A protein surface that mixes aromatic and aliphatic side chains with carboxylates and exposed backbone poses a divided chemical problem. A partner has to cover the nonpolar groups while leaving the polar ones either in water or suitably paired. Such a surface, on corrinoid adenosyltransferase from Alloprevotella, was the target of a helical minibinder of 67 residues. All structures and outcomes described here were computed with a structural model, and are plausible predictions that no measurement has verified.

The target sequence was: MKIYTRSGDKGMTSLANGHRVKKCDDRVEAYGTLDELCSHIGLLAAMCPEELRTNLYDIQRRIFAINGALALLKEPQGLPTAETIEAMEQLIDSVDTSEGRFCGFVLPGGAMPAAQADVCRTVCRRAERAIWRLGDEALPHETMVYINRLSDFFFLFARYLNKFMGSEEIKL

The starting binder was: GQEEVDRGFELTRQMEAVWDRAAANGATEEDKREVRRLYEEWLKVAHKKEFRPIKDAMKRRTEEVLQ

Predicted starting complex, target first:
Amino acid sequence: MKIYTRSGDKGMTSLANGHRVKKCDDRVEAYGTLDELCSHIGLLAAMCPEELRTNLYDIQRRIFAINGALALLKEPQGLPTAETIEAMEQLIDSVDTSEGRFCGFVLPGGAMPAAQADVCRTVCRRAERAIWRLGDEALPHETMVYINRLSDFFFLFARYLNKFMGSEEIKL
Amino acid sequence: GQEEVDRGFELTRQMEAVWDRAAANGATEEDKREVRRLYEEWLKVAHKKEFRPIKDAMKRRTEEVLQ
């Protein structure tokens, strides 16, 4: 059995339920972008101090579940719940180093893990746009809220990582 | 306040240096004294929300050096 198929040559691919769709289908783009995000989070975790990795692995597990739903898996397990969102909001609060103040714009970068967290932020925002293109009923409401919070987390986590690592940020 | 948070991150970085040195070379008695002192100082600021995500790991890694 070959790793390649000729249906891919004609711009077709398969969803988890076996339904064939075009490779440029908005649904394929959405789960492909979340898959890309998951890979970037793996790279972020590899760069992070050990004590910060567990939360990143938990986020990856949620993305895997969300991709199951996007691929039309019949009963996806592990989708975000209200409790999941509350935990994310608590994590966001913990990594928010701004003291509730706008401290100006900063140039993305600094310590390597902080720079990678900003990459995760931008990919997460692209994934969110791709999911909204599917319509407001493509995923459960709690899942959409979770994805929205996730980009906020990566923004704040980048700032947190620079403080954690002792790297100064370049103000604009 | 922000001074406590900045101090907490500084202490964390200092403890990581000790943990890394101890993992690479085995913990010396000086390493054990230093990490114990740093952890006691860190505990004074550990109530700040910024340290909630790492509190369990800070304790575990410090105890590994002290054994």

In the starting model, the binder's first helix lay against target residues Tyr160, Lys163, Phe164, Met165 and Gly166. Its third helix ran past target Leu52, Leu91 and Ser94, and reached the acidic Glu50 and Glu51. Each step made one or more replacements in the parent, meaning the best design up to that point.

The first step was Arg13→Lys, and what happened to predicted binding was that it fell sharply. In the binder's first helix, Arg13 had donated hydrogen bonds to the backbone of target Lys163 and Phe164, while lying against Phe164, Met165 and Gly166. The lysine variant could not be placed on the target with confidence. Lysine keeps the charge but is shorter and lacks the flat guanidinium group, so positive charge alone was apparently not what this position supplied.

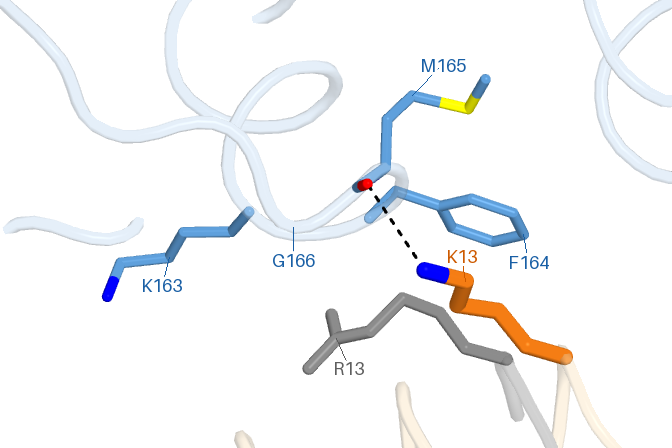
Arg13→Lys beside target Lys163, Phe164, Met165 and Gly166, with the old side chain in gray, the new one in orange and target residues in blue. These views use one predicted model apiece and draw its polar contacts as dashes; the description keeps to bonds found in a majority of the models.

Benchmarked against the parent, the Phe9→His variant ranked far lower for predicted binding. Phe9, one turn earlier on the same helix, had rested on target Tyr160, Lys163 and Phe164, and no dependable complex emerged without it. Histidine is also aromatic, but its smaller, polar ring is harder to take out of water and probably made a poor cover for this patch.

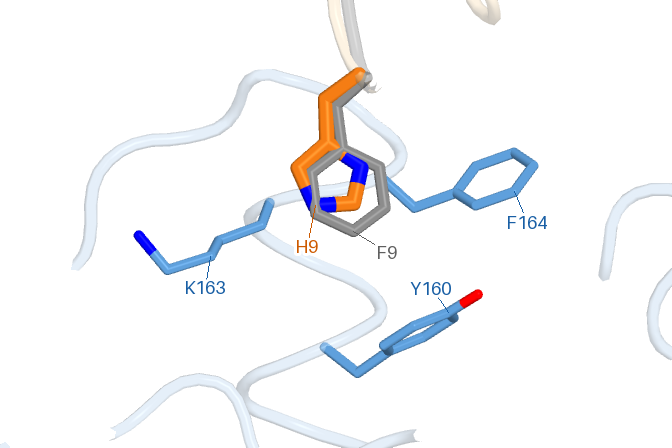
Phe9→His, laid onto the earlier design's pose, with target Tyr160, Lys163 and Phe164.

For Glu16→Arg, the prediction was that binding went up. Glu16, in the first helix, had packed against target Pro49 and Phe164, but held its carboxylate near that of target Glu51. Arginine kept the packing and removed the opposition of like charges, which was the likely source of the gain. This variant became the parent.

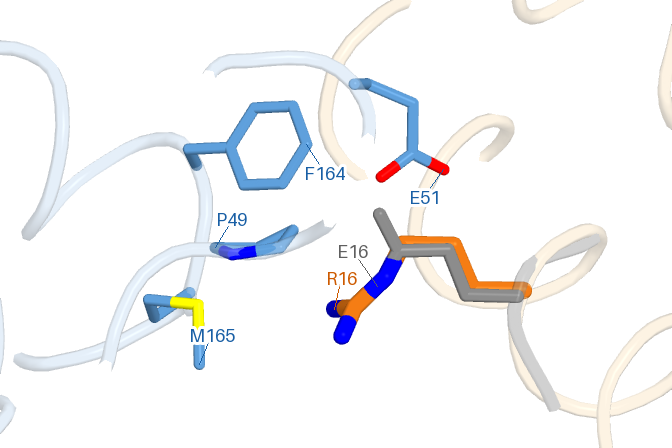
Glu16→Arg near target Pro49, Glu51, Phe164 and Met165.

For the Ala57→Arg variant, the computed affinity declined steeply. Ala57, in the third helix, had sat directly against target Glu51, and the variant gave no reliable binding arrangement. Although arginine complements glutamate in charge, a place occupied by a methyl group may simply have had no room for it.

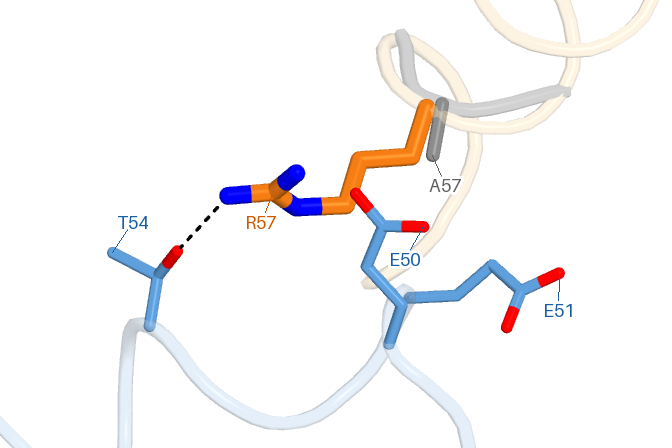
Ala57→Arg beside target Glu50, Glu51 and Thr54.

With Arg16→Asn, modelled binding went down by a wide margin. The binder's new arginine had lain on target Pro49 and Phe164, whereas asparagine left the complex ill defined. Glutamate and arginine had both made those contacts despite their opposite charges, which suggested that reach mattered here and that asparagine was too short.

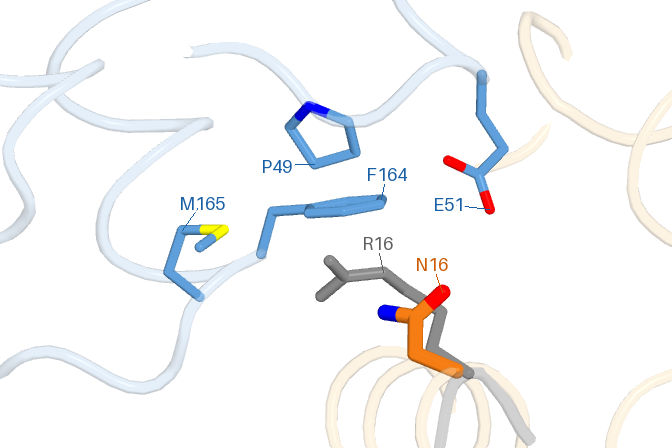
Arg16→Asn, laid onto the earlier design's pose, with target Pro49, Glu51, Phe164 and Met165.

Set against the parent, Arg61→Asn ranked about equally for predicted binding. This third-helix position exchanged a salt bridge with target Glu51 for a hydrogen bond to target Glu50, and binder Gln2 gained a backbone hydrogen bond to target Glu99. Water competes strongly for ion pairs on a protein surface, which may explain why neutral polar contacts could substitute. The parent kept Arg61.

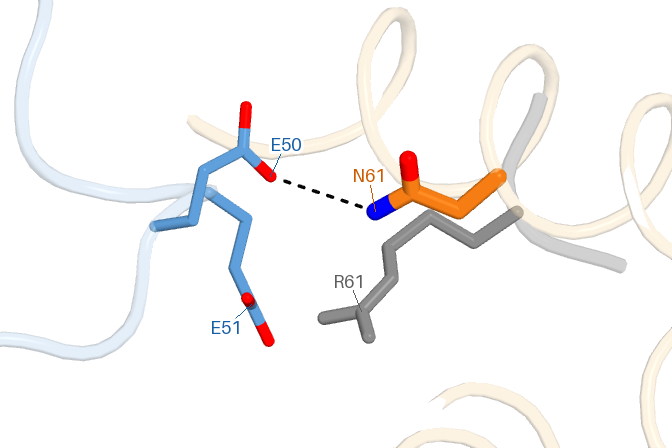
Arg61→Asn opposite target Glu50 and Glu51.

The computed verdict on Phe9→Ile was that binding dropped heavily. The binder's ring had spanned target Tyr160, Lys163 and Phe164, and with isoleucine the model found no convincing fit. Taken with the histidine result, this implied that neither aromaticity nor nonpolar character sufficed alone, and that the patch favored a broad, flat hydrocarbon face.

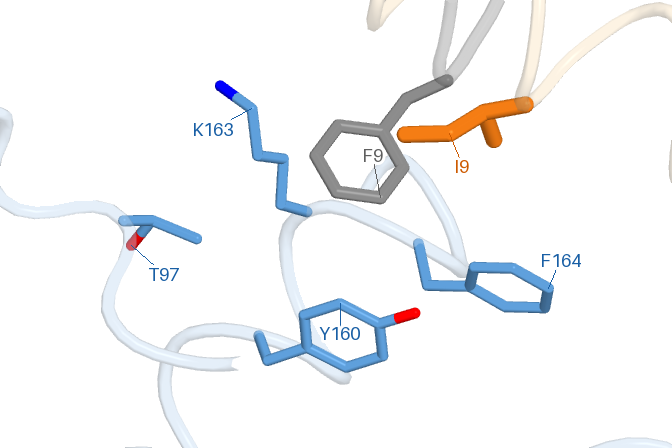
Phe9→Ile among target Thr97, Tyr160, Lys163 and Phe164.

For the Arg13→Met variant, the expected affinity declined. Methionine still lay on target Gly166, but lost the packing on Met165 and could not hydrogen-bond to the Lys163 backbone as arginine had. Nearby, binder Phe9 picked up target Thr97, and binder Arg16 left Pro49 while bonding to the backbone of Phe164. The lost contacts plausibly accounted for the decline, though they did not explain why methionine fared less badly than lysine.

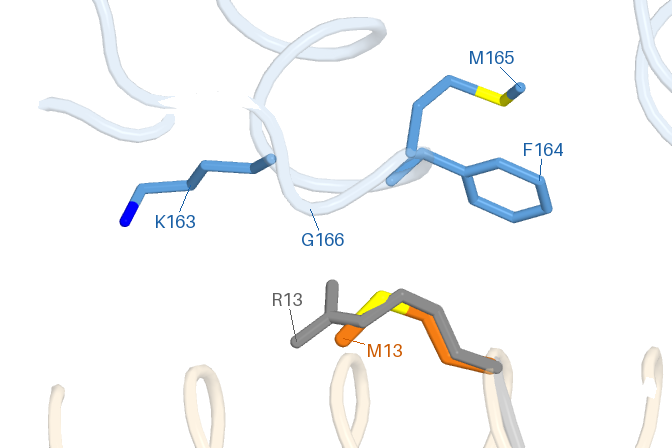
Arg13→Met beside target Lys163, Phe164, Met165 and Gly166.

When Arg13→Phe, Trp19→Tyr and Pro53→Val were made together, predicted binding stayed about where it was. In the first helix, Phe13 gave up the backbone hydrogen bond and only grazed target Met165, while Tyr19 drew back from target Glu51. In the third, Val53 lay on target Leu52 and Tyr160, whereas proline had rested on Ser94. Binder Arg61 gained packing on Glu51, and binder Lys49 and Arg52 lost hydrogen bonds to Ser94. New nonpolar contact may have offset the polar losses, but the effects could not be separated. The parent was retained, although Arg13 had evidently been dispensable in this combination.

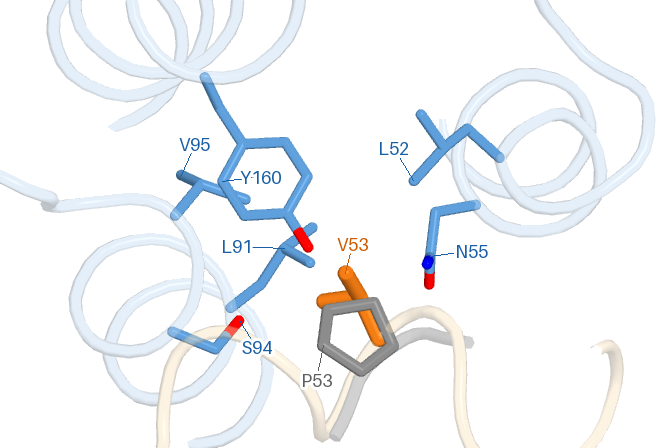
Pro53→Val among target Leu52, Asn55, Leu91, Ser94, Val95 and Tyr160.

Compared with the parent, the variant carrying Gln2→Glu, Pro53→Ile and Ile54→Val ranked higher for predicted binding. Binder residue 2 made only glancing contacts before and after. Ile53 reached target Leu52 and Tyr160 in place of Ser94, and the smaller Val54 preserved its predecessor's packing on target Glu51, Leu52 and Phe164. Binder Lys49 lost its backbone hydrogen bond to Ser94. Better coverage of the nonpolar surface was a reasonable explanation, but no single replacement could be credited. All three passed into the new parent.

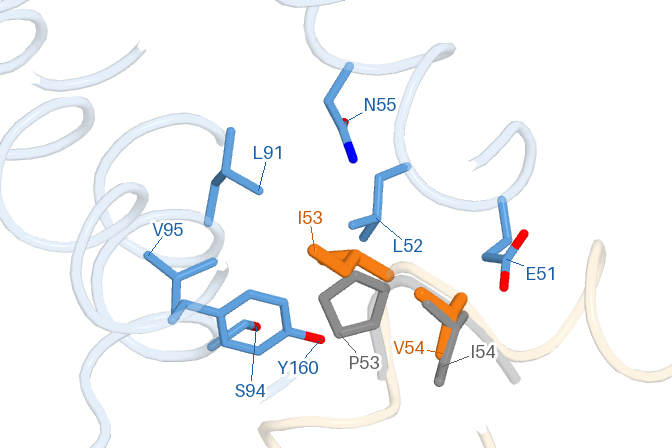
Pro53→Ile and Ile54→Val with target Glu51, Leu52, Asn55, Leu91, Ser94, Val95 and Tyr160.

The next step combined Glu2→Gln, Arg13→Pro and Lys49→Gln, and the prediction was a severe loss of binding. Binder Glu2 had been peripheral, but Arg13 had bonded to the backbone of target Lys163 and Phe164, and Lys49 to that of target Asp93 and Asp96. No trustworthy complex remained. Proline lacks the amide hydrogen that a helix needs in mid-course, making it a natural suspect, although its share of the loss was not isolated.

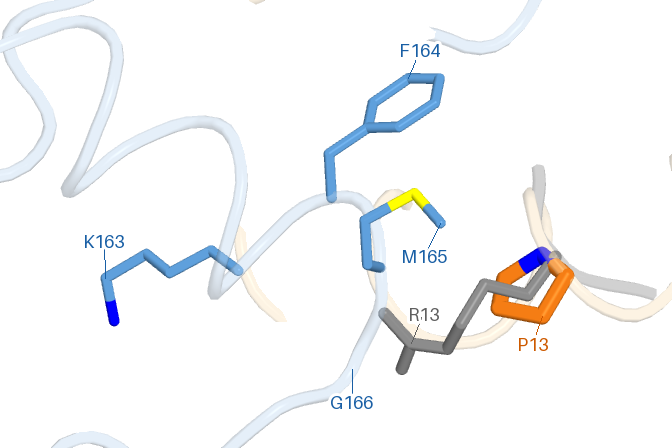
Arg13→Pro, laid onto the earlier design's pose, with target Lys163, Phe164, Met165 and Gly166.

For the Trp19→Phe variant, the modelled affinity improved. Tryptophan, in the first helix, had pressed on target Glu51, which the smaller ring hardly reached. Binder Arg16 and Arg61 now both packed against that glutamate. Withdrawing the bulky indole may have let these better-matched partners close in on the carboxylate. The variant became the parent.

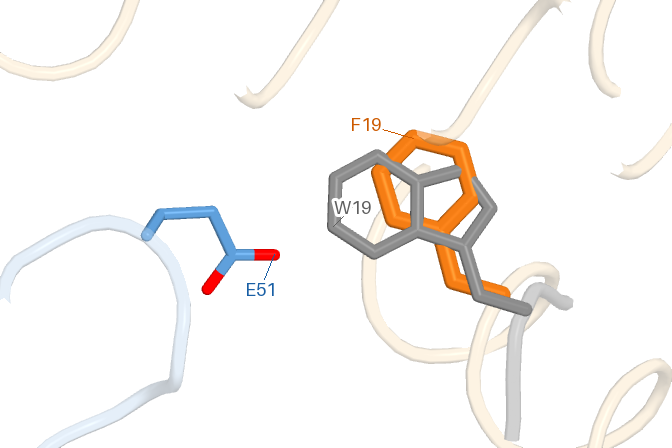
Trp19→Phe next to target Glu51.

What followed from replacing the binder's Glu50, in Glu50→Arg, was that predicted binding went down. This third-helix residue kept its backbone hydrogen bond to target Tyr160. The arginine added packing on target Thr97 and Glu99, a hydrogen bond to the Thr97 backbone and a salt bridge with Glu99, but came close to the like charge of target Arg101. Elsewhere, binder Asp6 paired with target Lys163 and Ile53 reached Leu91, while Phe9 left Thr97 and Lys49 lost its bonds to the backbone of Asp93 and Asp96. Repulsion and the disturbance of existing contacts seemed to outweigh the additions.

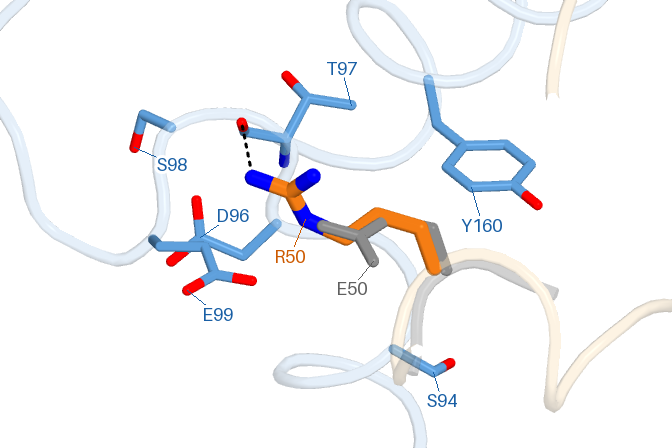
Binder Glu50→Arg near target Ser94, Asp96, Thr97, Ser98, Glu99 and Tyr160.

A variant with Phe9→Lys, Glu50→Lys and Arg52→Tyr ranked far below the parent for computed binding. Binder Phe9 had covered target Thr97, Tyr160, Lys163 and Phe164, binder Glu50 had bonded through its backbone to Tyr160, and Arg52 had merely brushed target Gln90 and Ser94. The variant's position on the target was uncertain. Losing the phenyl ring was consistent with the earlier results at position 9, but the other replacements could also have contributed.

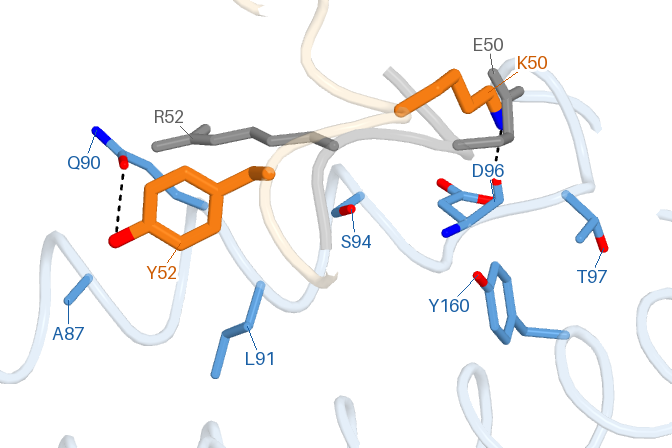
Binder Arg52→Tyr and Glu50→Lys with target Ala87, Gln90, Leu91, Ser94, Asp96, Thr97 and Tyr160.

For Arg52→Phe, Met58→Pro and Arg61→Val, all in the third helix, the forecast was much weaker binding. Binder Arg52 and Met58 had touched the target only lightly, whereas Arg61 had packed against and formed salt bridges with target Glu50 and Glu51. The model could not settle on a complex. Proline may have distorted the helix, and valine offered the carboxylates no polar partner, but these causes could not be told apart.

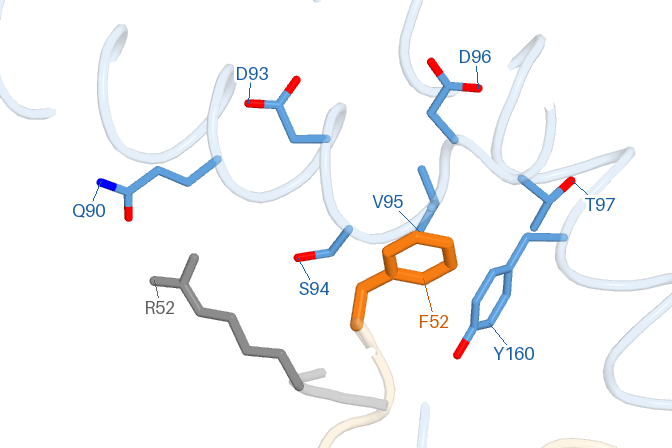
Arg52→Phe, laid onto the earlier design's pose, with target Gln90, Asp93, Ser94, Val95, Asp96, Thr97 and Tyr160.

For the Gly1→Met variant, the predicted affinity held roughly steady. Glycine had just skimmed target Glu99, and methionine lay against target Lys163. A contact made from a presumably mobile chain end may add little, and the replacement was not kept.

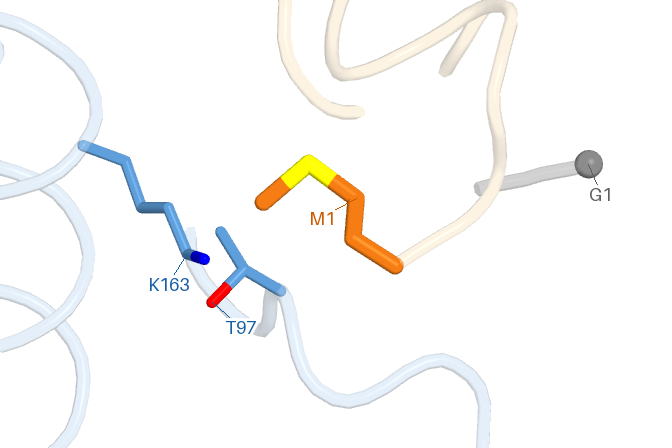
Gly1→Met, with the old binder laid onto the new pose, near target Thr97 and Lys163.

The best design overall therefore carried Gln2→Glu, Glu16→Arg, Trp19→Phe, Pro53→Ile and Ile54→Val. It ranked far above the starting binder for predicted binding, and its interface was modelled with confidence.

Its sequence was: GEEEVDRGFELTRQMRAVFDRAAANGATEEDKREVRRLYEEWLKVAHKKEFRIVKDAMKRRTEEVLQ

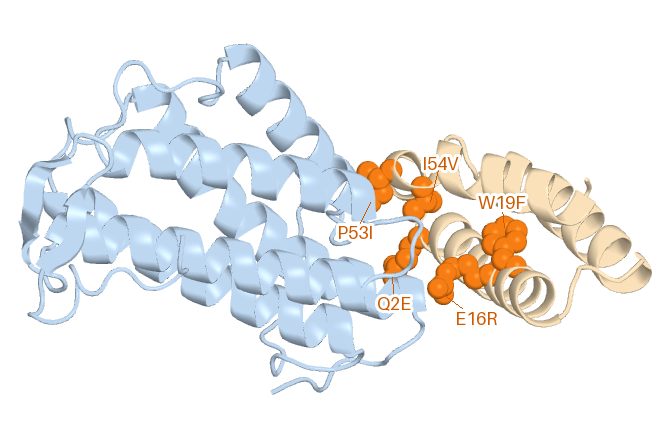
The whole final complex, with the target in pale blue, the binder in pale orange and the side chains that differ from the start as orange spheres.

The predictions favored a binder that covered the target's Leu52, Tyr160 and Phe164 with nonpolar groups: a phenyl ring at position 9 and branched aliphatic side chains at 53 and 54, the latter pair having been changed only alongside other replacements. Around this core, arginine was preferred at 13, against the target backbone near Lys163, and Lys49 bonded to the backbone of target Asp93 and Asp96. The acidic edge was best met by a long cationic side chain at 16, which in the final model formed a salt bridge with target Glu51, with phenylalanine in place of tryptophan at 19 and a small residue at 57. Binder Arg60 and Arg61 also paired with that edge, though neutral asparagine served about as well at 61.

The predictions disfavored histidine or isoleucine at binder position 9, lysine or methionine at 13, a short or acidic side chain at 16, and arginine at 50 or 57. Combinations that put a new proline inside a helix also fared poorly. Positive charge appeared to help where it had room and relieved a repulsion, but a nearby target carboxylate was not in itself enough to reward it.